The target is 4-hydroxyphenylpyruvate dioxygenase.

Target sequence: MNITNIDHIGIAVINLEKSIKFYEEVLGLKCCKIEEVKDQKARTAFFQIGESKIELLESTDEDGPIGKFIAKRGEGIHHIALKSRNLEESLAELKSKSVKLIDESPRKGADGMDIAFIHPKSANGVLIEMCN

Starting minibinder: SARARRAQLARDLNEFMDQLERYGRQGDVRNAEVFARKSRGVLSEQAAMVSASPTGTPSQARSIRVKRKIVKRMFQNALENQ

This is the structural model for those sequences.
Amino acid sequence: MNITNIDHIGIAVINLEKSIKFYEEVLGLKCCKIEEVKDQKARTAFFQIGESKIELLESTDEDGPIGKFIAKRGEGIHHIALKSRNLEESLAELKSKSVKLIDESPRKGADGMDIAFIHPKSANGVLIEMCN
Amino acid sequence: SARARRAQLARDLNEFMDQLERYGRQGDVRNAEVFARKSRGVLSEQAAMVSASPTGTPSQARSIRVKRKIVKRMFQNALENQ
Repeated sequence: MNITNIDHIGIAVINLEKSIKFYEEVLGLKCCKIEEVKDQKARTAFFQIGESKIELLESTDEDGPIGKFIAKRGEGIHHIALKSRNLEESLAELKSKSVKLIDESPRKGADGMDIAFIHPKSANGVLIEMCN
Repeated sequence: SARARRAQLARDLNEFMDQLERYGRQGDVRNAEVFARKSRGVLSEQAAMVSASPTGTPSQARSIRVKRKIVKRMFQNALENQ
């Protein structure tokens, strides 16, 4: 399992511009970019912090993953993404350990990264993204 | 100012939707309805501001429509949980 770092933490927010203001003006961070991430059906603001990013996610579809999360739980951490040197090897190892996966093979995520989600039942109710 | 009003509406919407989500989880339909109505009111004013703004975008309008539907789902949770 070749996990190297936390790649990002995805945070579901109701109002992207309001949340950007908090991170920029209160926490003193700089928004690197804003883009729509079609796979997540979200407008996403990126804040680089060392090797990791904060990703603020405003839903663009009420039936998408962020809209459903907010409707059920409100604002909060949606997922934690762990960077792997070799995603396919990491997934094979997880499968050999009988870990419940949402994605059994990689798919495309933000910034053209390959990703796969681990089912939150395997991770204390936390949605874990494996990415490369 | 318009900037100050936009900031106040965003704060109000966050607070009202937070309360709506909490009352929805509890199955408290009466209070959930109060905050669903308050949330819809804020969203209507935000929509009017986007329409009146020369810099208003289709993305902003879409975001408001999505939030209306999220508010509706949060209220439905109250009905399902009562």

All structures and mutation effects here were predicted by a model, and none was measured.

## Step 1: M74V

M74V was expected to weaken the complex. M74, on binder helix 3, had rested against target I70 and A71, and with valine the model found no reliable binding position. A short, β-branched side chain probably could not reach that patch, and it also suits a helix less well.

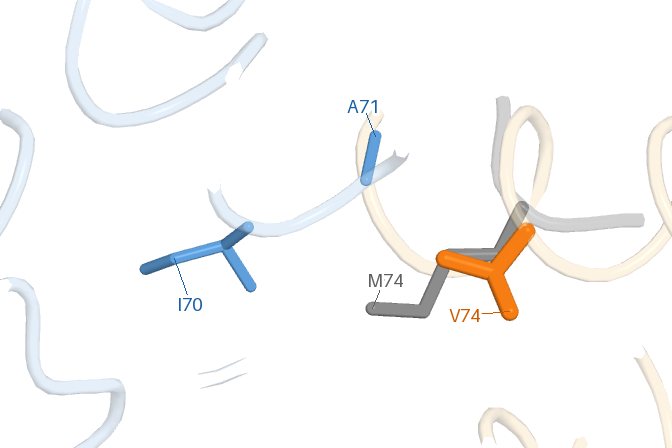
M74V beside target I70 and A71, with the old side chain in gray, the new one in orange and target residues in blue. Throughout, dashed lines are the polar contacts of just the one model drawn; only those that persist from model to model count as bonds in the text.

## Step 2: E21D

The model suggested that E21D lowered affinity. On binder helix 1, E21 had leaned on target R73, whereas the variant's placement was uncertain. Aspartate keeps the charge with one less methylene, so it may have given up packing and helix stability for nothing in return.

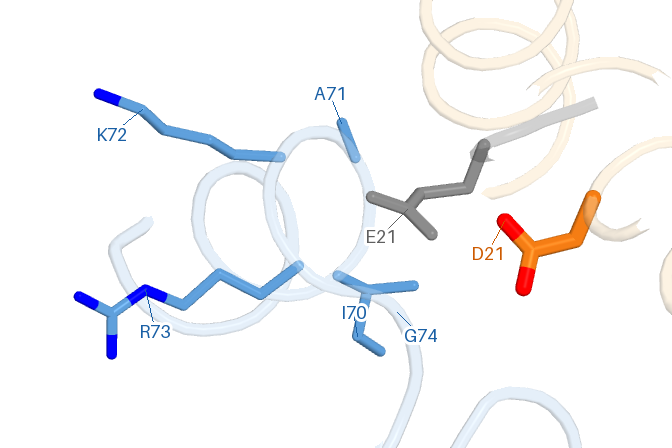
E21D with target residues I70 through G74.

## Step 3: N14Y

In the N14Y variant, predicted binding was weaker than in the baseline. N14, on binder helix 1, had touched target I14 and K18 while hydrogen-bonding to target E75. Tyrosine gave no dependable complex, perhaps because its ring was too large for that spot.

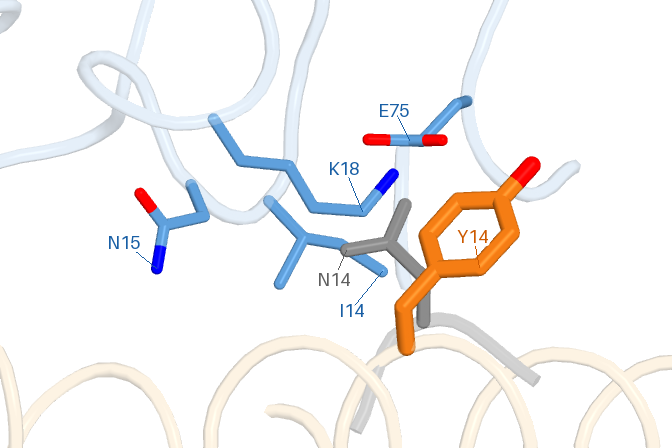
N14Y near target I14, N15, K18 and E75.

## Step 4: N14H

Introduced into the baseline, N14H produced a loss in computed binding. Histidine can form hydrogen bonds, yet the model could not place this variant with confidence. Its ring probably could not reproduce the fit of the small amide among target I14, K18 and E75.

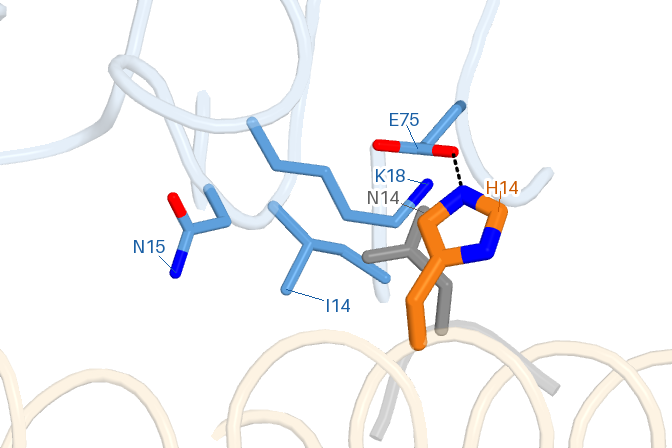
N14H near target I14, N15, K18 and E75.

## Step 5: K67L

K67L was predicted to loosen the complex. K67, on binder helix 3, had lain against target I14, hydrogen-bonded to its backbone and formed a salt bridge with target E58. Leucine can make neither polar interaction, which may explain why no clear binding mode emerged.

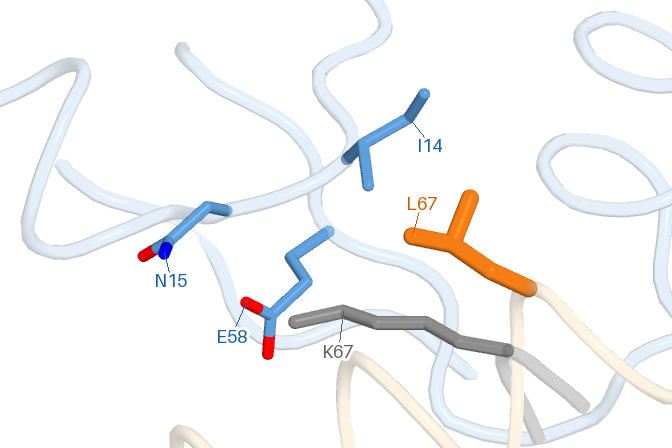
K67L with target I14, N15 and E58.

## Step 6: S59R

According to the model, S59R left affinity much higher, and it was carried into the baseline. Serine on binder helix 3 had only grazed target R43, while arginine lay against it. Binder R62 also gained contact with target T60, and binder S63 lost its hydrogen bond to target E58.

Two positive charges close together look unfavorable, but arginines can associate through their flat guanidinium groups and long side chains. The added packing plausibly outweighed the repulsion.

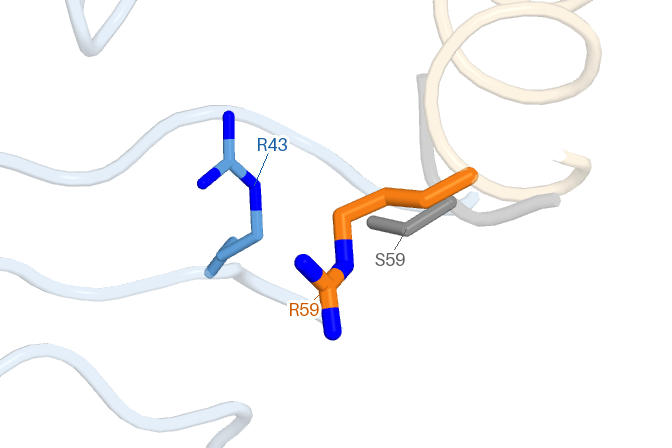
S59R beside target R43.

## Step 7: I70Q

With I70Q, modelled binding was far weaker than in the baseline. Binder I70, on helix 3, had covered G67 and A71 of a target helix, and the variant had no trustworthy pose. Such small residues leave a shallow, nonpolar surface that would probably offer little to a glutamine amide.

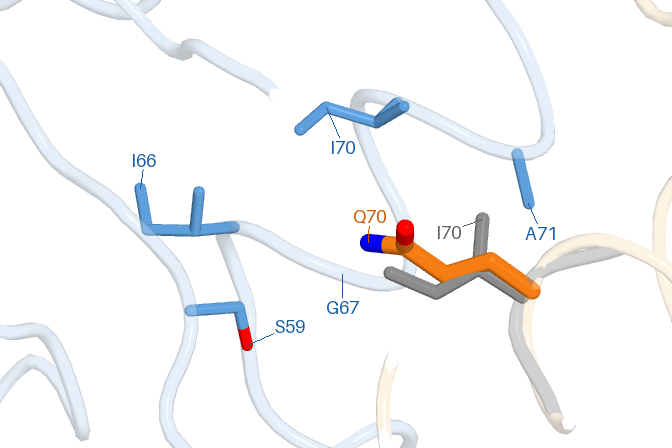
I70Q laid onto the baseline pose, with target G67, I70 and A71.

## Step 8: R73K

R73K caused a large loss in predicted binding. Binder R73, on helix 3, had paired with target D63 and touched target A71. Lysine kept the charge but left the docking uncertain, suggesting that arginine's reach or its broader hydrogen-bonding group mattered.

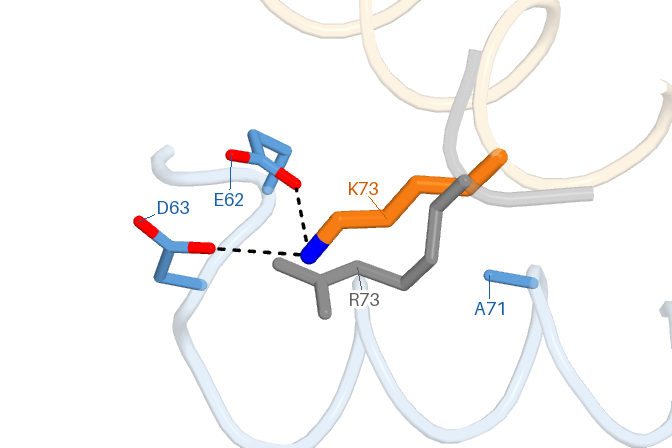
R73K with target E62, D63 and A71.

## Step 9: N14F

N14F was expected to weaken the complex severely. Phenylalanine cannot replace asparagine's hydrogen bond to target E75, and no convincing pose showed it using target I14 or K18 instead. Together with tyrosine and histidine, it pointed to a position that tolerates rings poorly.

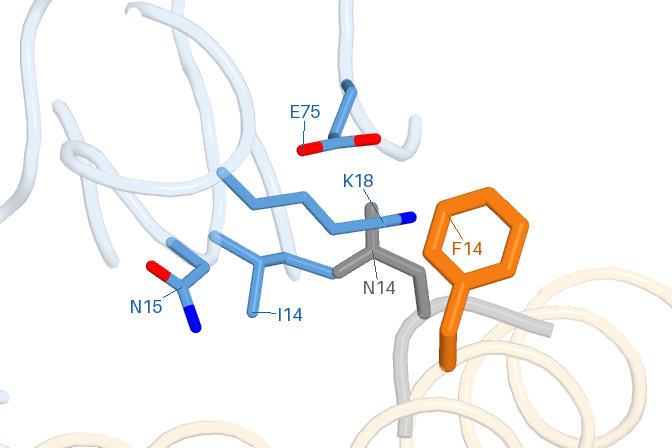
N14F near target I14, N15, K18 and E75.

## Step 10: K69L

The model put affinity lower after K69L. Leucine on binder helix 3 still touched target E62 but could not keep lysine's salt bridge to it. Binder I70 picked up contact with that glutamate, while binder K67 lost its bridge to target E58. The extra packing apparently did not repay the lost charge pairing.

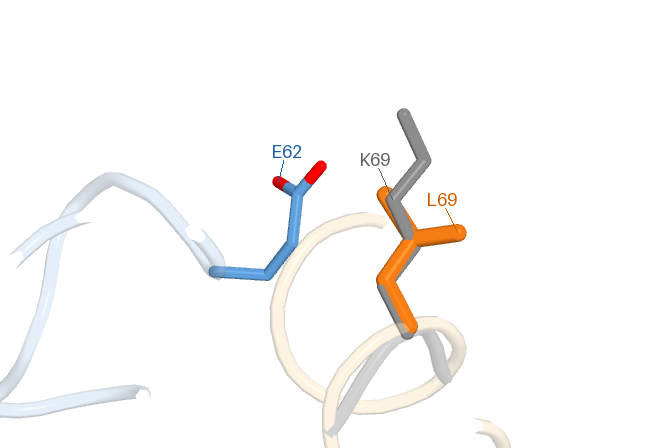
K69L beside target E62.

## Step 11: R25Q

In the R25Q variant, computed binding was much weaker than in the baseline. R25, on binder helix 1, had only brushed target K72 and R73, yet with glutamine the binder could not be placed reliably. These faint contacts do not explain so large an effect.

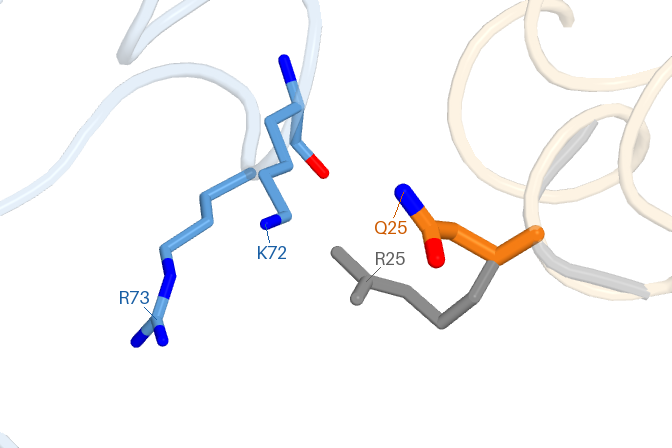
R25Q laid onto the baseline pose, with target K72 and R73.

## Step 12: K67R

Placed in the baseline, K67R brought a steep drop in predicted binding. Lysine had reached both the backbone of target I14 and the carboxylate of target E58, while arginine gave no well-defined complex. Since leucine had also fared worse, the site seemed to need both lysine's charge and its slim shape.

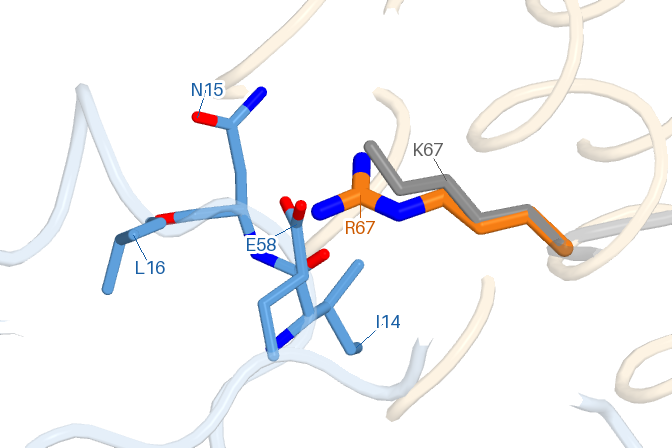
K67R laid onto the baseline pose, with target I14, N15, L16 and E58.

## Step 13: I70V

I70V was predicted to weaken the complex greatly. Valine is only one carbon smaller than the isoleucine that had sat on target G67 and A71, but the pose became unreliable. Read alongside I70Q, this suggested that the position needs reach as well as hydrophobicity.

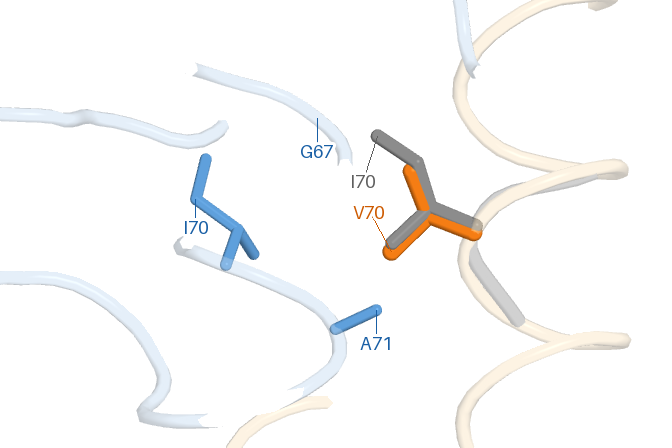
I70V laid onto the baseline pose, with target G67, I70 and A71.

## Step 14: D18N

The model indicated that D18N raised affinity, and it joined S59R in the baseline. D18, on binder helix 1, had made no consistent contact, and asparagine only skimmed target I14 and E75. Removing a negative charge near that glutamate is a likelier explanation than any new packing.

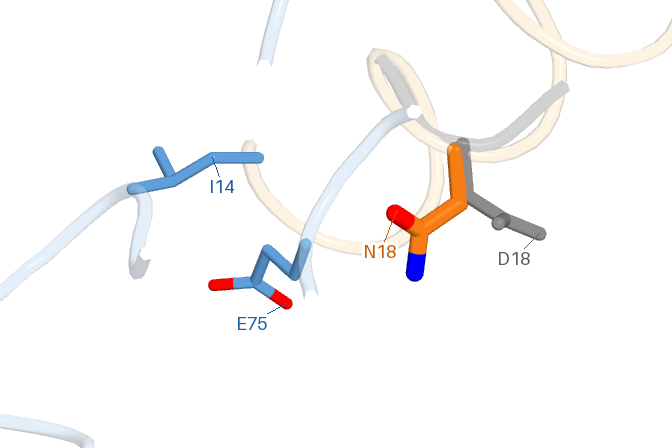
D18N with target I14 and E75.

## Step 15: S63Y

With S63Y, predicted binding fell far below the baseline. In that baseline, S63 on binder helix 3 was again hydrogen-bonded to target E58. Tyrosine traded this bond for contact with target R43 and T60, while binder R59 lost its packing against target R43 and binder K67 lost its bond to the target I14 backbone. The ring probably crowded out more useful neighbors.

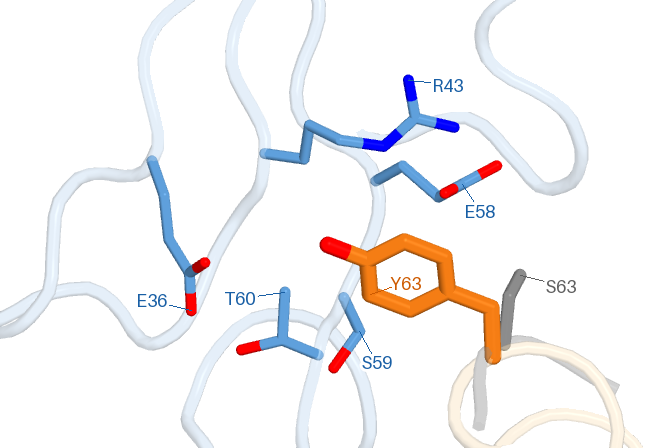
S63Y among target E36, R43, E58, S59 and T60.

## Step 16: E21A

E21A produced a large gain in computed binding and was kept alongside D18N/S59R. Glutamate had pressed against target R73 and G74, whereas alanine sat lightly beside target I70 through G74. Binder N18 now settled onto target E75, hydrogen-bonding to both its backbone and its side chain. In exchange, binder A10 and R62 lost contact with target K18 and T60 respectively, and binder K67 lost its salt bridge to target E58.

A small, neutral, helix-favoring residue may have let helix 1 seat better against the target loop. That would also fit E21D, which shortened the side chain but kept the acid.

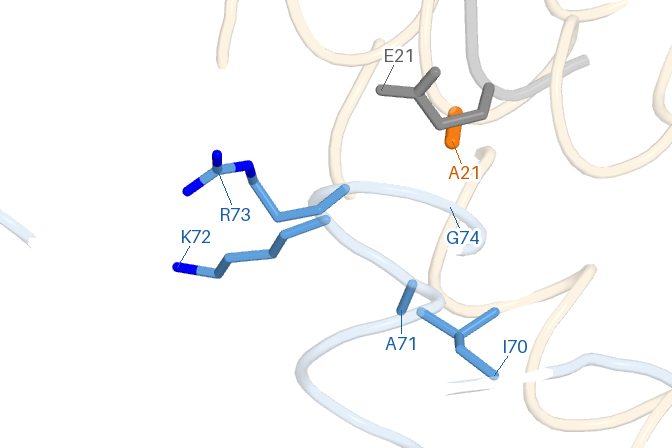
E21A with target residues I70 through G74.

## Step 17: M74W

M74W was expected to make the complex weaker. Tryptophan kept methionine's contacts with target I70 and A71 and also reached target I14 and G67. Binder A10 regained target K18, and binder K67 regained its bridge to target E58.

However, binder N14 came off target I14, binder N18 lost its bond to the target E75 backbone, and binder R25 switched its hydrogen bond from the backbone of target R73 to that of A71. The bulky indole may have nudged helix 1 out of a better position.

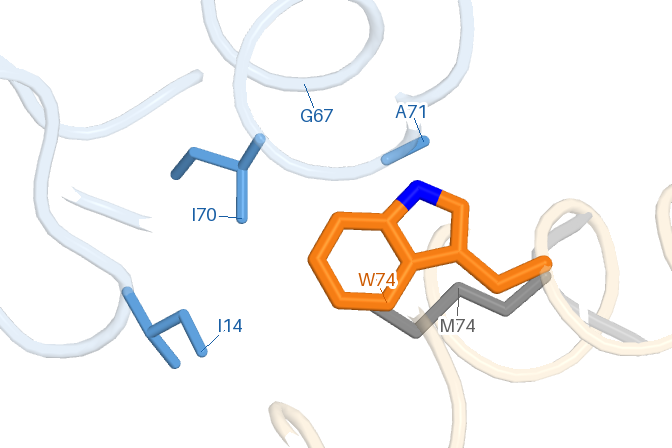
M74W with the old binder laid onto the new pose, near target I14, G67, I70 and A71.

## Step 18: N77E

The model suggested that N77E left affinity far lower. N77, on binder helix 3, had hydrogen-bonded to the backbone of target A71, and the variant gave no credible arrangement. The amide probably donated to a carbonyl oxygen, which a charged glutamate cannot do.

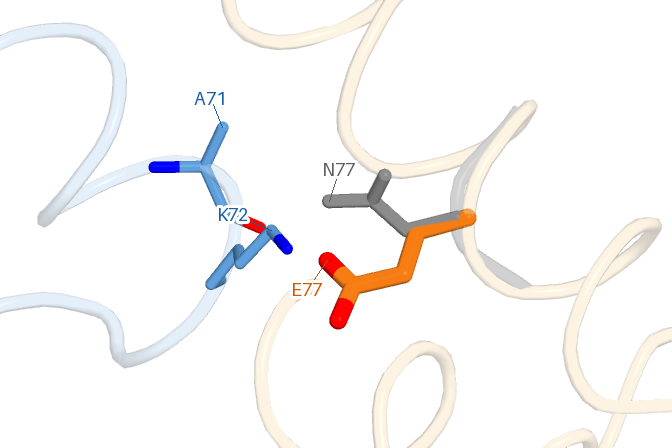
N77E laid onto the baseline pose, with target A71 and K72.

## The final design

The best design was D18N/E21A/S59R, with a confidently modelled interface and much stronger predicted binding than the start.

Final sequence: SARARRAQLARDLNEFMNQLARYGRQGDVRNAEVFARKSRGVLSEQAAMVSASPTGTPRQARSIRVKRKIVKRMFQNALENQ

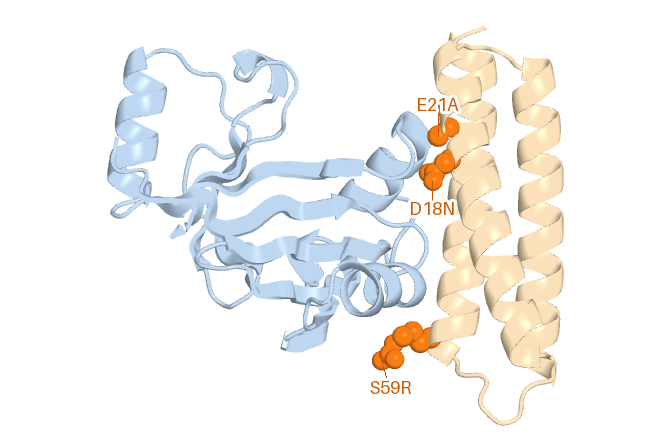
The whole final complex, with the target in pale blue, the binder in pale orange and the side chains of D18N/E21A/S59R as orange spheres.

On binder helix 3, the predictions favored hydrophobic side chains of matched size, I70 and M74, over the target's G67/I70/A71 patch. Around them they favored K67 at the target I14 backbone, K69 and R73 opposite target E62 and D63, and R59 against target R43. Compact hydrogen-bonding residues were preferred at binder S63 and N77.

On binder helix 1, they favored small neutral amides at 14 and 18 facing target E75, alanine at 21 and arginine at 25. Binder M17 also lay against target I14 but was never varied.

The predictions argued against aromatic rings at binder positions 14, 63 and 74, acids at 18, 21 and 77, leucine in place of lysine at 67 or 69, and glutamine at 25 or 70. Even mild-looking swaps deserve caution here: valine at 70 or 74, K67R and R73K all reduced predicted binding.